# Substitutions at the interface between a nanobody and TauB

The nanobody covers a patch of its target built mostly from loops, with short contributions from strands and helices. The patch is rich in aromatic and other apolar side chains, with an arginine and a glutamate among them. The target is TauB from *Shigella flexneri*, the ATP-binding protein of a taurine import system. Every structure here is a computed model, and variants are ranked by predicted interface scores, not by measured affinities.

Target sequence: MLQISHLYADYGGKPALEDINLTLESGELLVVLGPSGCGKTTLLNLIAGFVPYQHGSIQLAGKRIEGPGAERGVVFQNEGLLPWRNVQDNVAFGLQLAGIEKMQRLEIAHQMLKKVGLEGAEKRYIWQLSDGQRQRVGIARALAANPQLLLLDEPFGALDAFTRDQMQTLLLKLWQETGKQVLLITHDIEEAVFMATELVLLSSGPGRVLERLRLNFARRFVAGESSRSIKSDPQFIAMREYVLSRVFEQREAFS

Starting nanobody sequence: QVQLQESGGGLVQAGGSLRLSCAASGYTYSINFMGWYRQAPGKEREFVAAILWDGSTEYADSVKGRFTISRDNAKNTVYLQMNSLKPEDTAVYYCAAQLRSSSSRLYWGQGTQVTVSS

The predicted pose of the binder on its target:
Amino acid sequence: MLQISHLYADYGGKPALEDINLTLESGELLVVLGPSGCGKTTLLNLIAGFVPYQHGSIQLAGKRIEGPGAERGVVFQNEGLLPWRNVQDNVAFGLQLAGIEKMQRLEIAHQMLKKVGLEGAEKRYIWQLSDGQRQRVGIARALAANPQLLLLDEPFGALDAFTRDQMQTLLLKLWQETGKQVLLITHDIEEAVFMATELVLLSSGPGRVLERLRLNFARRFVAGESSRSIKSDPQFIAMREYVLSRVFEQREAFS
Amino acid sequence: QVQLQESGGGLVQAGGSLRLSCAASGYTYSINFMGWYRQAPGKEREFVAAILWDGSTEYADSVKGRFTISRDNAKNTVYLQMNSLKPEDTAVYYCAAQLRSSSSRLYWGQGTQVTVSS
């Protein structure tokens, strides 16, 4: 369980987040939606342990987060892959830093690549991959250390619509298969409504929780409904339009 | 629109030293890594060294122990200290950078010539 209590944080000396209170239960997929800006990414970096916060607490499984740790896997928008390393060595990088023996870490890398549908690509280099394949490698790398929480910062934003749909469905299948907690940050409204079991809308500057919605479209997908059928459902369309109107109201209030 | 400006190349005798500099500008996202590649005549461009966003460094096996990469965050500048230079280090050295929120494509400098005479 991820628990955030009365969290305050600055970015560059200006308030970025104000009094954030959030709880994410095991097996839930939380999506944080808000306009492009510092609040969403600041929140992710605080949970990852990359930056300090000013007030409040962040706990995972009852333990306060005090820095980077293997129990949290991070996927950035550009994946952050190392172009001088091949695919398997990228996936195994965190294990290598942790001192895991080569044979063992490469076997783990192989299993993770299989889970993301890249079996056979182990010795290829990053420049030989499509954008979607590179993101699959980034997800495999984040999973390799067997984290409790997967953190994704706009993971599909640079992808074309067809590839984005494939990656969203891959992530949902991995979420069901592994049972991990997931926190995903996006500004894409349809993505947020489709993928969330819990959806949080953040205000712009400073970020505050505007609304929290419980959704089930992701659970319908993993239970067997097609993404096309779900996205054509009047209930989905109505929720997407509701969330759009709430986001648009925020932009007008701050522009 | 990342701009990388290299300096410090030149001619040096074997066993000598050079220090390359690369100043980065024109970006709105954080840098994932900055580093150096080199290309000798008739050969493919090869990795030399990199410094990542968390300050960790990596080196090609051929330069380990002789080359040191460092960064001055105040100047957005990366340095490559090249010691115990060999004729096989002769190449055009290119600065490279990758942004955290851009595509995985590398941004390149214009290159600086390093020539090591025997």

Residues are numbered sequentially along each chain, so nanobody positions do not follow an antibody numbering scheme. On the target, the patch includes F50, P68, F76, the loop from Q77 to R85, and F93 and L97 on a helix. In the starting design, which is the first baseline, binder residue F33 (CDR1) lies against target residues P83 and W84. F47 (framework) and A50 (CDR2) also rest on W84. E58 (CDR2) contacts W84, hydrogen-bonds to it, and forms a salt bridge with R85.

## 1. L99N and R100W

This variant carries two CDR3 substitutions, L99N and R100W. Predicted affinity falls, and the baseline stays in place. Neither L99 nor R100 holds a steady contact with the target beforehand, and the model does not place the variant confidently, so no new contacts can be read. The contacts therefore do not explain the result. One possibility is that the bulk of tryptophan is hard to accommodate at position 100, but the two substitutions are not separated.

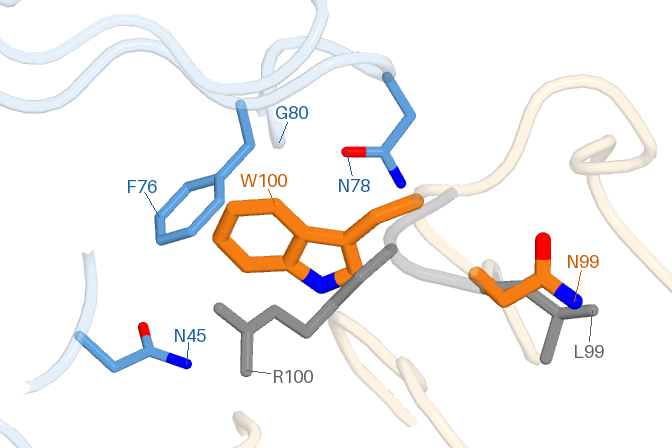
Close-up of R100W and L99N, with the variant laid onto the earlier design's pose, near target residues N45, F76, N78 and G80; the old side chains are gray, the new ones orange and the target's residues blue. Throughout, dashed lines are the polar contacts of just the one model drawn; the text goes by what most predictions agree on, which may be fewer bonds.

## 2. F33Y, W53L and Q98A

The substitutions are F33Y in CDR1, W53L in CDR2 and Q98A in CDR3. Together they make a far poorer predicted binder, and the baseline is kept. Before the change, F33 lies against P83 and W84, Q98 only grazes G80 and L81, and W53 has no steady partner. The variant has no reliable modelled position, so what replaces these contacts is unknown. F33Y may contribute by bringing a polar hydroxyl to an apolar contact, though the trio cannot be untangled here.

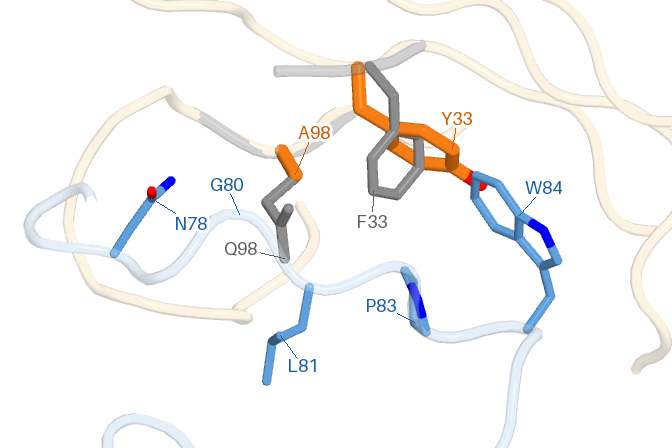
Close-up of F33Y and Q98A, with the variant laid onto the earlier design's pose, near target residues N78, G80, L81, P83 and W84.

## 3. F33D, A50S and E58R

Here F33D in CDR1 is combined with A50S and E58R in CDR2. Predicted affinity falls steeply, and the baseline does not change. All three positions meet W84 in the baseline, and E58 also pairs with R85. The variant's pose is too uncertain to show which contacts survive. Charge offers a likely reason: E58R sets a positive side chain against the positive R85, while F33D puts a negative charge where an aromatic ring met P83 and W84. The share of each substitution remains open.

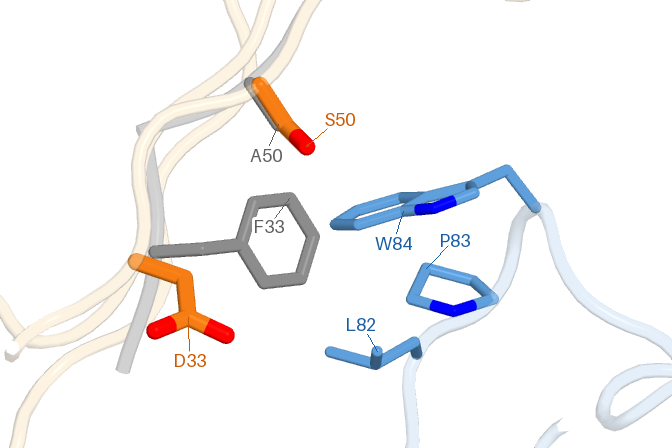
Close-up of F33D and A50S, with the variant laid onto the earlier design's pose, near target residues L82, P83 and W84.

## 4. Y29K, E58D and Q98K

This variant changes one residue in each CDR: Y29K, E58D and Q98K. It is a better predicted binder and becomes the new baseline. Position 29 had no steady contact, and K29 now rests on target residue Y11. D58 keeps the hydrogen bond to W84 and the salt bridge with R85, and it also reaches F93. K98 touches N78, E79, G80 and L81 only lightly, but its positive charge plausibly suits the nearby E79. The whole pose shifts as well, and the backbone of S101 gains a hydrogen bond to N78. The gain belongs to the set, not to any one member.

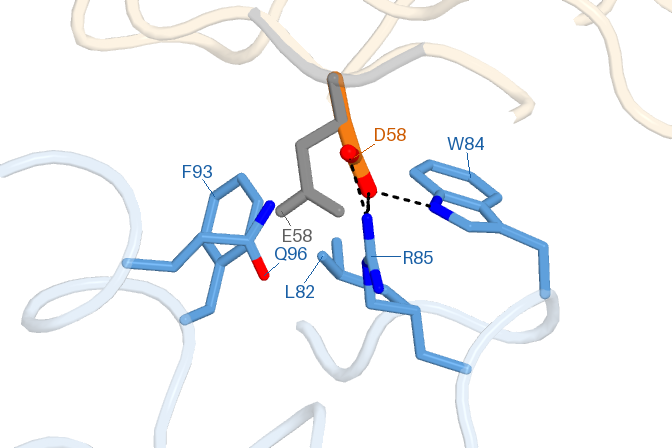
Close-up of E58D, with the old binder laid onto the new pose, near target residues L82, W84, R85, F93 and Q96.

## 5. F33Y and D58Y

The next variant joins F33Y in CDR1 to D58Y in CDR2. It is a far poorer predicted binder, so the baseline carries forward unchanged. F33 sits against P83 and W84, while D58 contacts W84 and F93, hydrogen-bonds to W84 and pairs with R85. No trustworthy pose emerges for the variant. Tyrosine at 58 lacks the negative charge needed for the salt bridge with R85, which probably contributes to the drop, although F33Y changes at the same time.

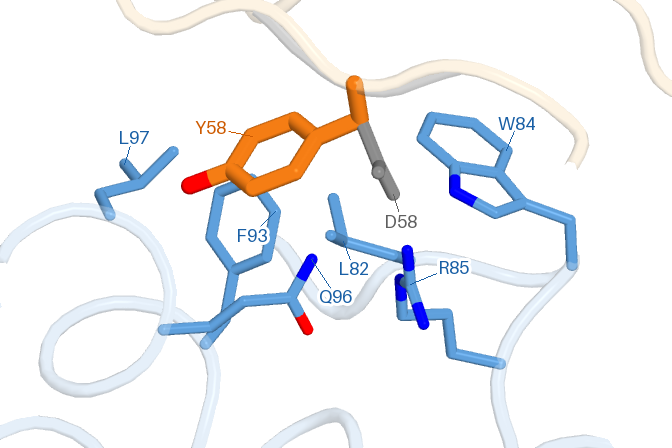
Close-up of D58Y, with the variant laid onto the earlier design's pose, near target residues L82, W84, R85, F93, Q96 and L97.

## 6. F33L, D54S and S103N

The substitutions are F33L in CDR1, D54S in CDR2 and S103N in CDR3. Predicted affinity falls, and the baseline is retained. L33 still rests on W84 but no longer on P83. S54 loses the slight contact that D54 made with P68, and N103 grazes N78 where the backbone of S103 had hydrogen-bonded to it. A new hydrogen bond from the backbone of Y59 to R85 does not appear to compensate. Leucine's smaller, non-aromatic side chain may account for the reduced contact at 33, but the three effects are not isolated.

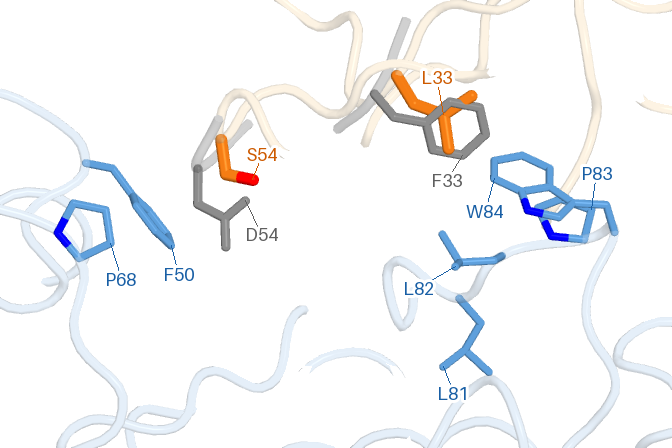
Close-up of F33L and D54S, near target residues F50, P68, L81, L82, P83 and W84.

## 7. T57I and D58K

Two neighboring CDR2 residues change in this variant: T57I and D58K. Predicted affinity drops sharply, leaving the baseline as it was. T57 makes only a marginal contact with F93 and L97, whereas D58 holds its links to W84, F93 and R85. The variant cannot be positioned with confidence. The likeliest reason is charge, since lysine at 58 would face R85 with the same sign, though T57I may also matter.

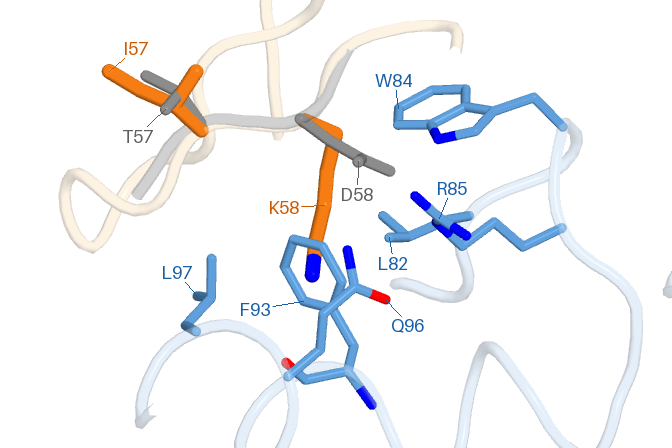
Close-up of D58K and T57I, with the variant laid onto the earlier design's pose, near target residues L82, W84, R85, F93, Q96 and L97.

## 8. F33Y

This variant has a single substitution, F33Y in CDR1. It is a poorer predicted binder, and the baseline stands. Both phenylalanine and tyrosine lie against P83 and W84, so the listed contacts do not account for the loss. The added hydroxyl may be a poor match for this apolar spot. Because nothing else changes, the predicted penalty can be assigned to F33Y itself.

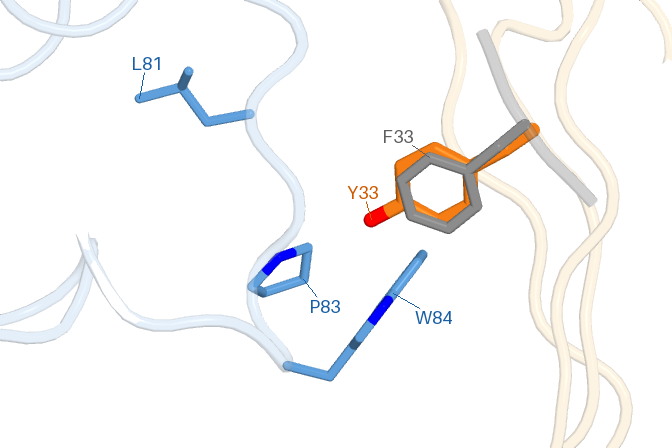
Close-up of F33Y, near target residues L81, P83 and W84.

## 9. F33Y, W53L and D58E

F33Y in CDR1 is now accompanied by W53L and D58E in CDR2. The result is a far poorer predicted binder, and the baseline remains. In this baseline W53 rests on F50 and F76, which it did not do in the starting design, and D58 engages W84, F93 and R85. The new pose is unresolved. F33Y alone costs less than this, which suggests that W53L, D58E or both add to the loss. Leucine gives up an aromatic surface facing two phenylalanines. Glutamate keeps the negative charge, so charge cannot explain any harm from D58E.

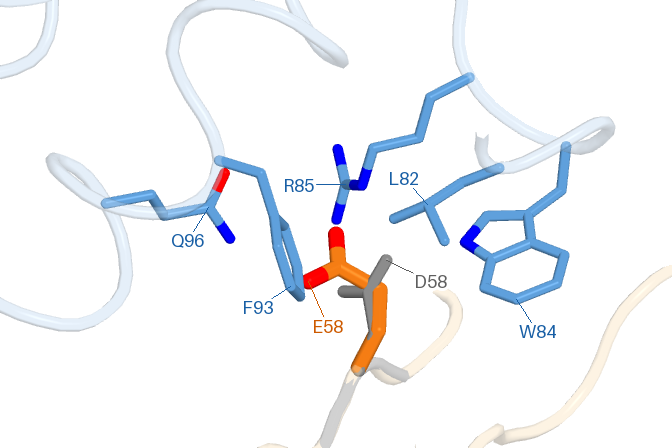
Close-up of D58E, with the variant laid onto the earlier design's pose, near target residues L82, W84, R85, F93 and Q96.

## 10. L99Q

The one substitution is L99Q in CDR3. Predicted affinity is essentially unchanged, and the baseline is not replaced. The backbone at position 99 hydrogen-bonds to N78 with either residue. Since that bond does not come from the side chain, exchanging an apolar side chain for a polar one plausibly matters little here.

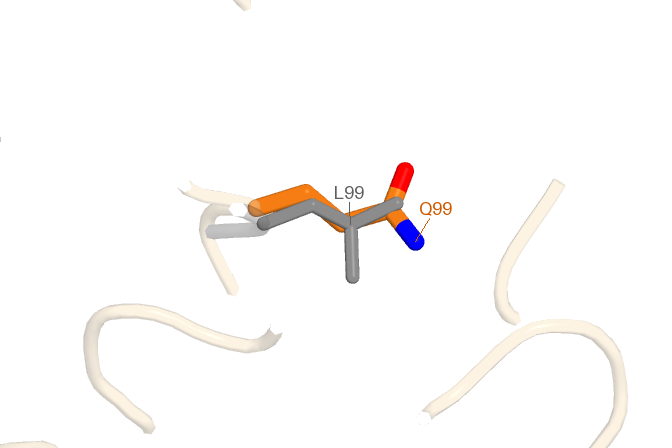
Close-up of L99Q, with no target residue close enough to be drawn.

## 11. A50V, K98L and S104G

This variant combines A50V in CDR2 with K98L and S104G in CDR3. It is a far poorer predicted binder, and the baseline is unaltered. A50 rests on W84, K98 lightly meets the stretch from N78 to L81, and S104 brushes E79 and R134. With no dependable pose, the fate of these contacts is unclear. K98L removes a positive charge near E79, and A50V adds bulk against W84. Either could hurt, and the variant does not tell them apart.

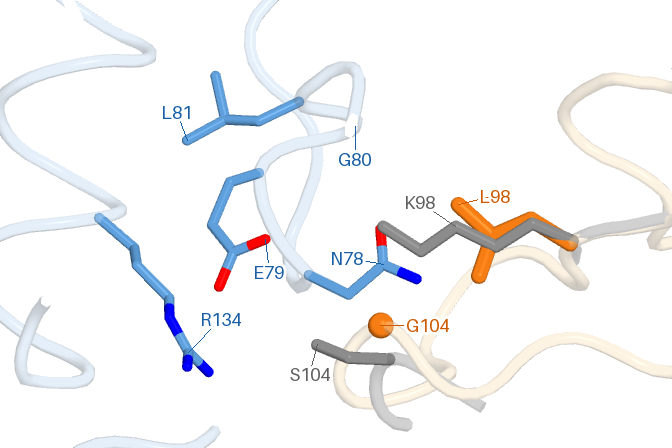
Close-up of K98L and S104G, with the variant laid onto the earlier design's pose, near target residues N78, E79, G80, L81 and R134.

## 12. R100S

A single CDR3 substitution, R100S, defines this variant. Predicted affinity rises, and the variant becomes the baseline. Both R100 and S100 rest on F76, but with serine the backbone at this position also hydrogen-bonds to the backbone of N78. Elsewhere, N32 in CDR1 comes to lie against G80. The smaller, uncharged side chain may let the loop settle closer to the target.

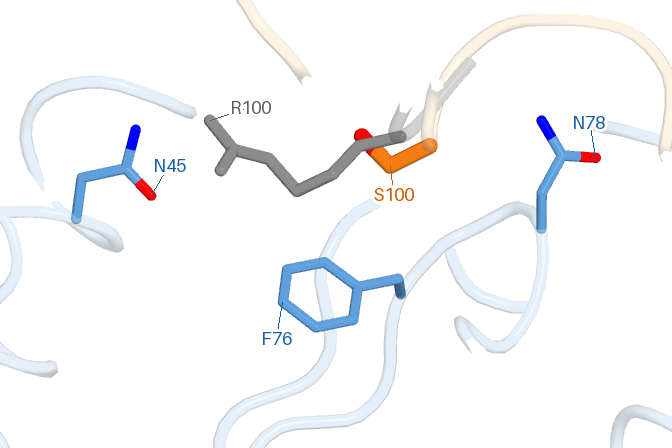
Close-up of R100S, near target residues N45, F76 and N78.

## 13. L52F and S56V

Both substitutions, L52F and S56V, fall in CDR2. Predicted affinity falls by a large margin, and the baseline holds. L52 lies against L82 and F93, while S56 makes only slight contact with F93 and L97. The variant yields no confident placement. Both new side chains are larger, so crowding is a reasonable inference, but the pair does not show which one matters more.

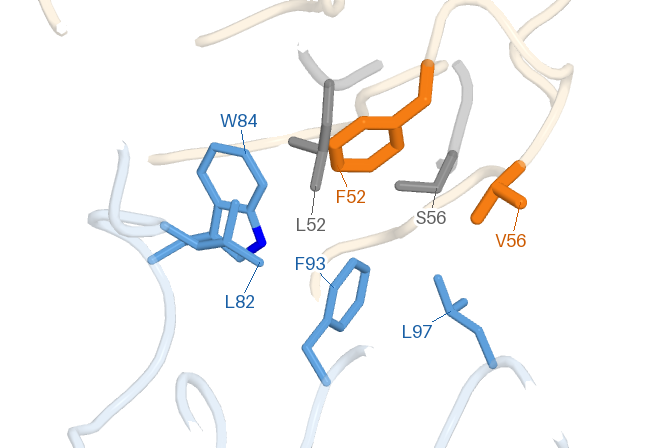
Close-up of L52F and S56V, near target residues L82, W84, F93 and L97.

## 14. S56L

Only S56L, in CDR2, separates this variant from the baseline. It is a poorer predicted binder, and the baseline persists. L56 gains a firmer contact with L97, yet D54 loses its contact with P68 and S100 loses its contact with F76. The larger apolar side chain seems to win a local contact at the expense of others.

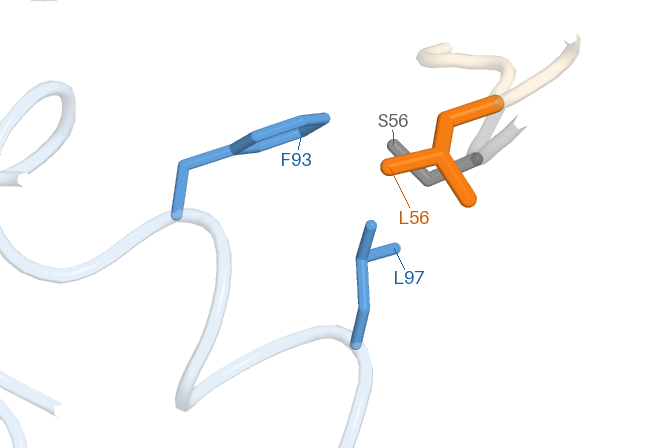
Close-up of S56L, near target residues F93 and L97.

## 15. S30G and S102G

Two serines become glycine: S30G in CDR1 and S102G in CDR3. This is a far better predicted binder, and it becomes the baseline. Position 30 has no steady contact before or after. At 102, a faint touch on N78 gives way to backbone hydrogen bonds to Q77 and N78. The side chain of N32 now hydrogen-bonds to the backbone of N78, and S101 rests on Q77. Glycine's lack of a side chain may help the CDR3 backbone approach this loop. The contacts point toward S102G, but S30G is not ruled out as a contributor.

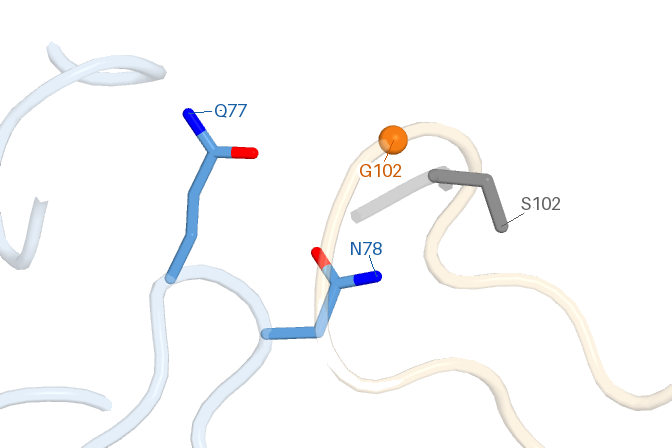
Close-up of S102G, near target residues Q77 and N78.

## 16. D58E, G102A and S104G

The substitutions are D58E in CDR2, with G102A and S104G in CDR3. Predicted affinity falls heavily, and the baseline is kept. D58 holds W84, F93 and R85, the backbone of G102 hydrogen-bonds to Q77 and N78, and S104 only skims N78. The model gives no firm pose for the variant. Even the small methyl group of alanine may disturb the close backbone contact at 102, but D58E and S104G remain possible causes.

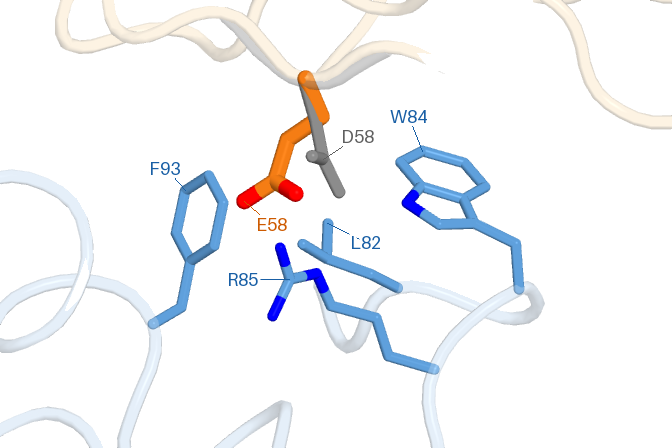
Close-up of D58E, with the variant laid onto the earlier design's pose, near target residues L82, W84, R85 and F93.

## The resulting design and what the target favors

The overall best is the variant with S30G and S102G, which also carries Y29K, E58D, Q98K and R100S from earlier rounds. It is a far better predicted binder than the starting design, and its interface is modelled with confidence.

Final nanobody sequence: QVQLQESGGGLVQAGGSLRLSCAASGYTKGINFMGWYRQAPGKEREFVAAILWDGSTDYADSVKGRFTISRDNAKNTVYLQMNSLKPEDTAVYYCAAKLSSGSSRLYWGQGTQVTVSS

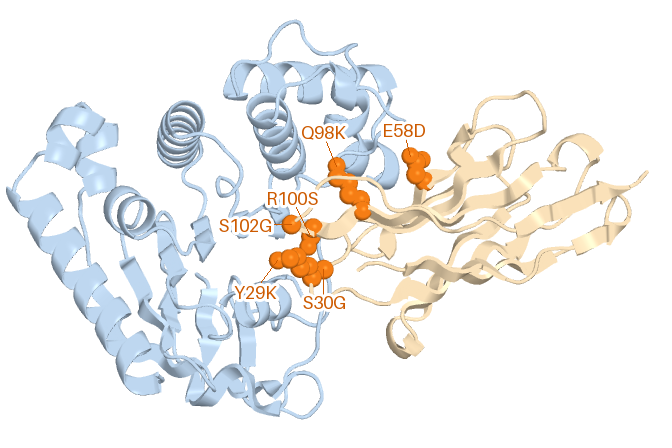
The whole final complex, with the target in pale blue, the binder in pale orange and the side chains that differ from the start as orange spheres.

The predictions favor a binder that meets W84 and its neighbors with apolar side chains. Position 33 wants phenylalanine: tyrosine alone lowers predicted affinity, and every variant with leucine or aspartate there also does worse, though always alongside other changes. A50 rests on W84, L52 on L82 and F93, and W53 on F50 and F76. No substitution tried at these three positions accompanies a gain, but none was tested alone.

Position 58 wants a negative charge to pair with R85. Aspartate is present in the best design, and the starting glutamate makes the same salt bridge. Variants with arginine, lysine or tyrosine there are all far poorer predicted binders. Returning to glutamate also appears only in losing combinations, so its own effect is unsettled.

Around Q77, N78 and E79, the predictions favor a slim CDR3 that can offer its backbone. Serine at 100 helps on its own, and glycine at 102 is the likely, though unproven, source of a large gain. The side chain at 99 tolerates a change to glutamine, in keeping with a contact made through the backbone. A lysine at 98 suits E79, with which it forms a salt bridge in the final model. N32 adds a side-chain hydrogen bond to the backbone of N78.

What to avoid, on these predictions, is positive charge facing R85, polar or charged groups at position 33, and added bulk at position 56, where leucine alone is unfavorable even though it gains a contact. A new contact helps only if the rest of the interface stays in place.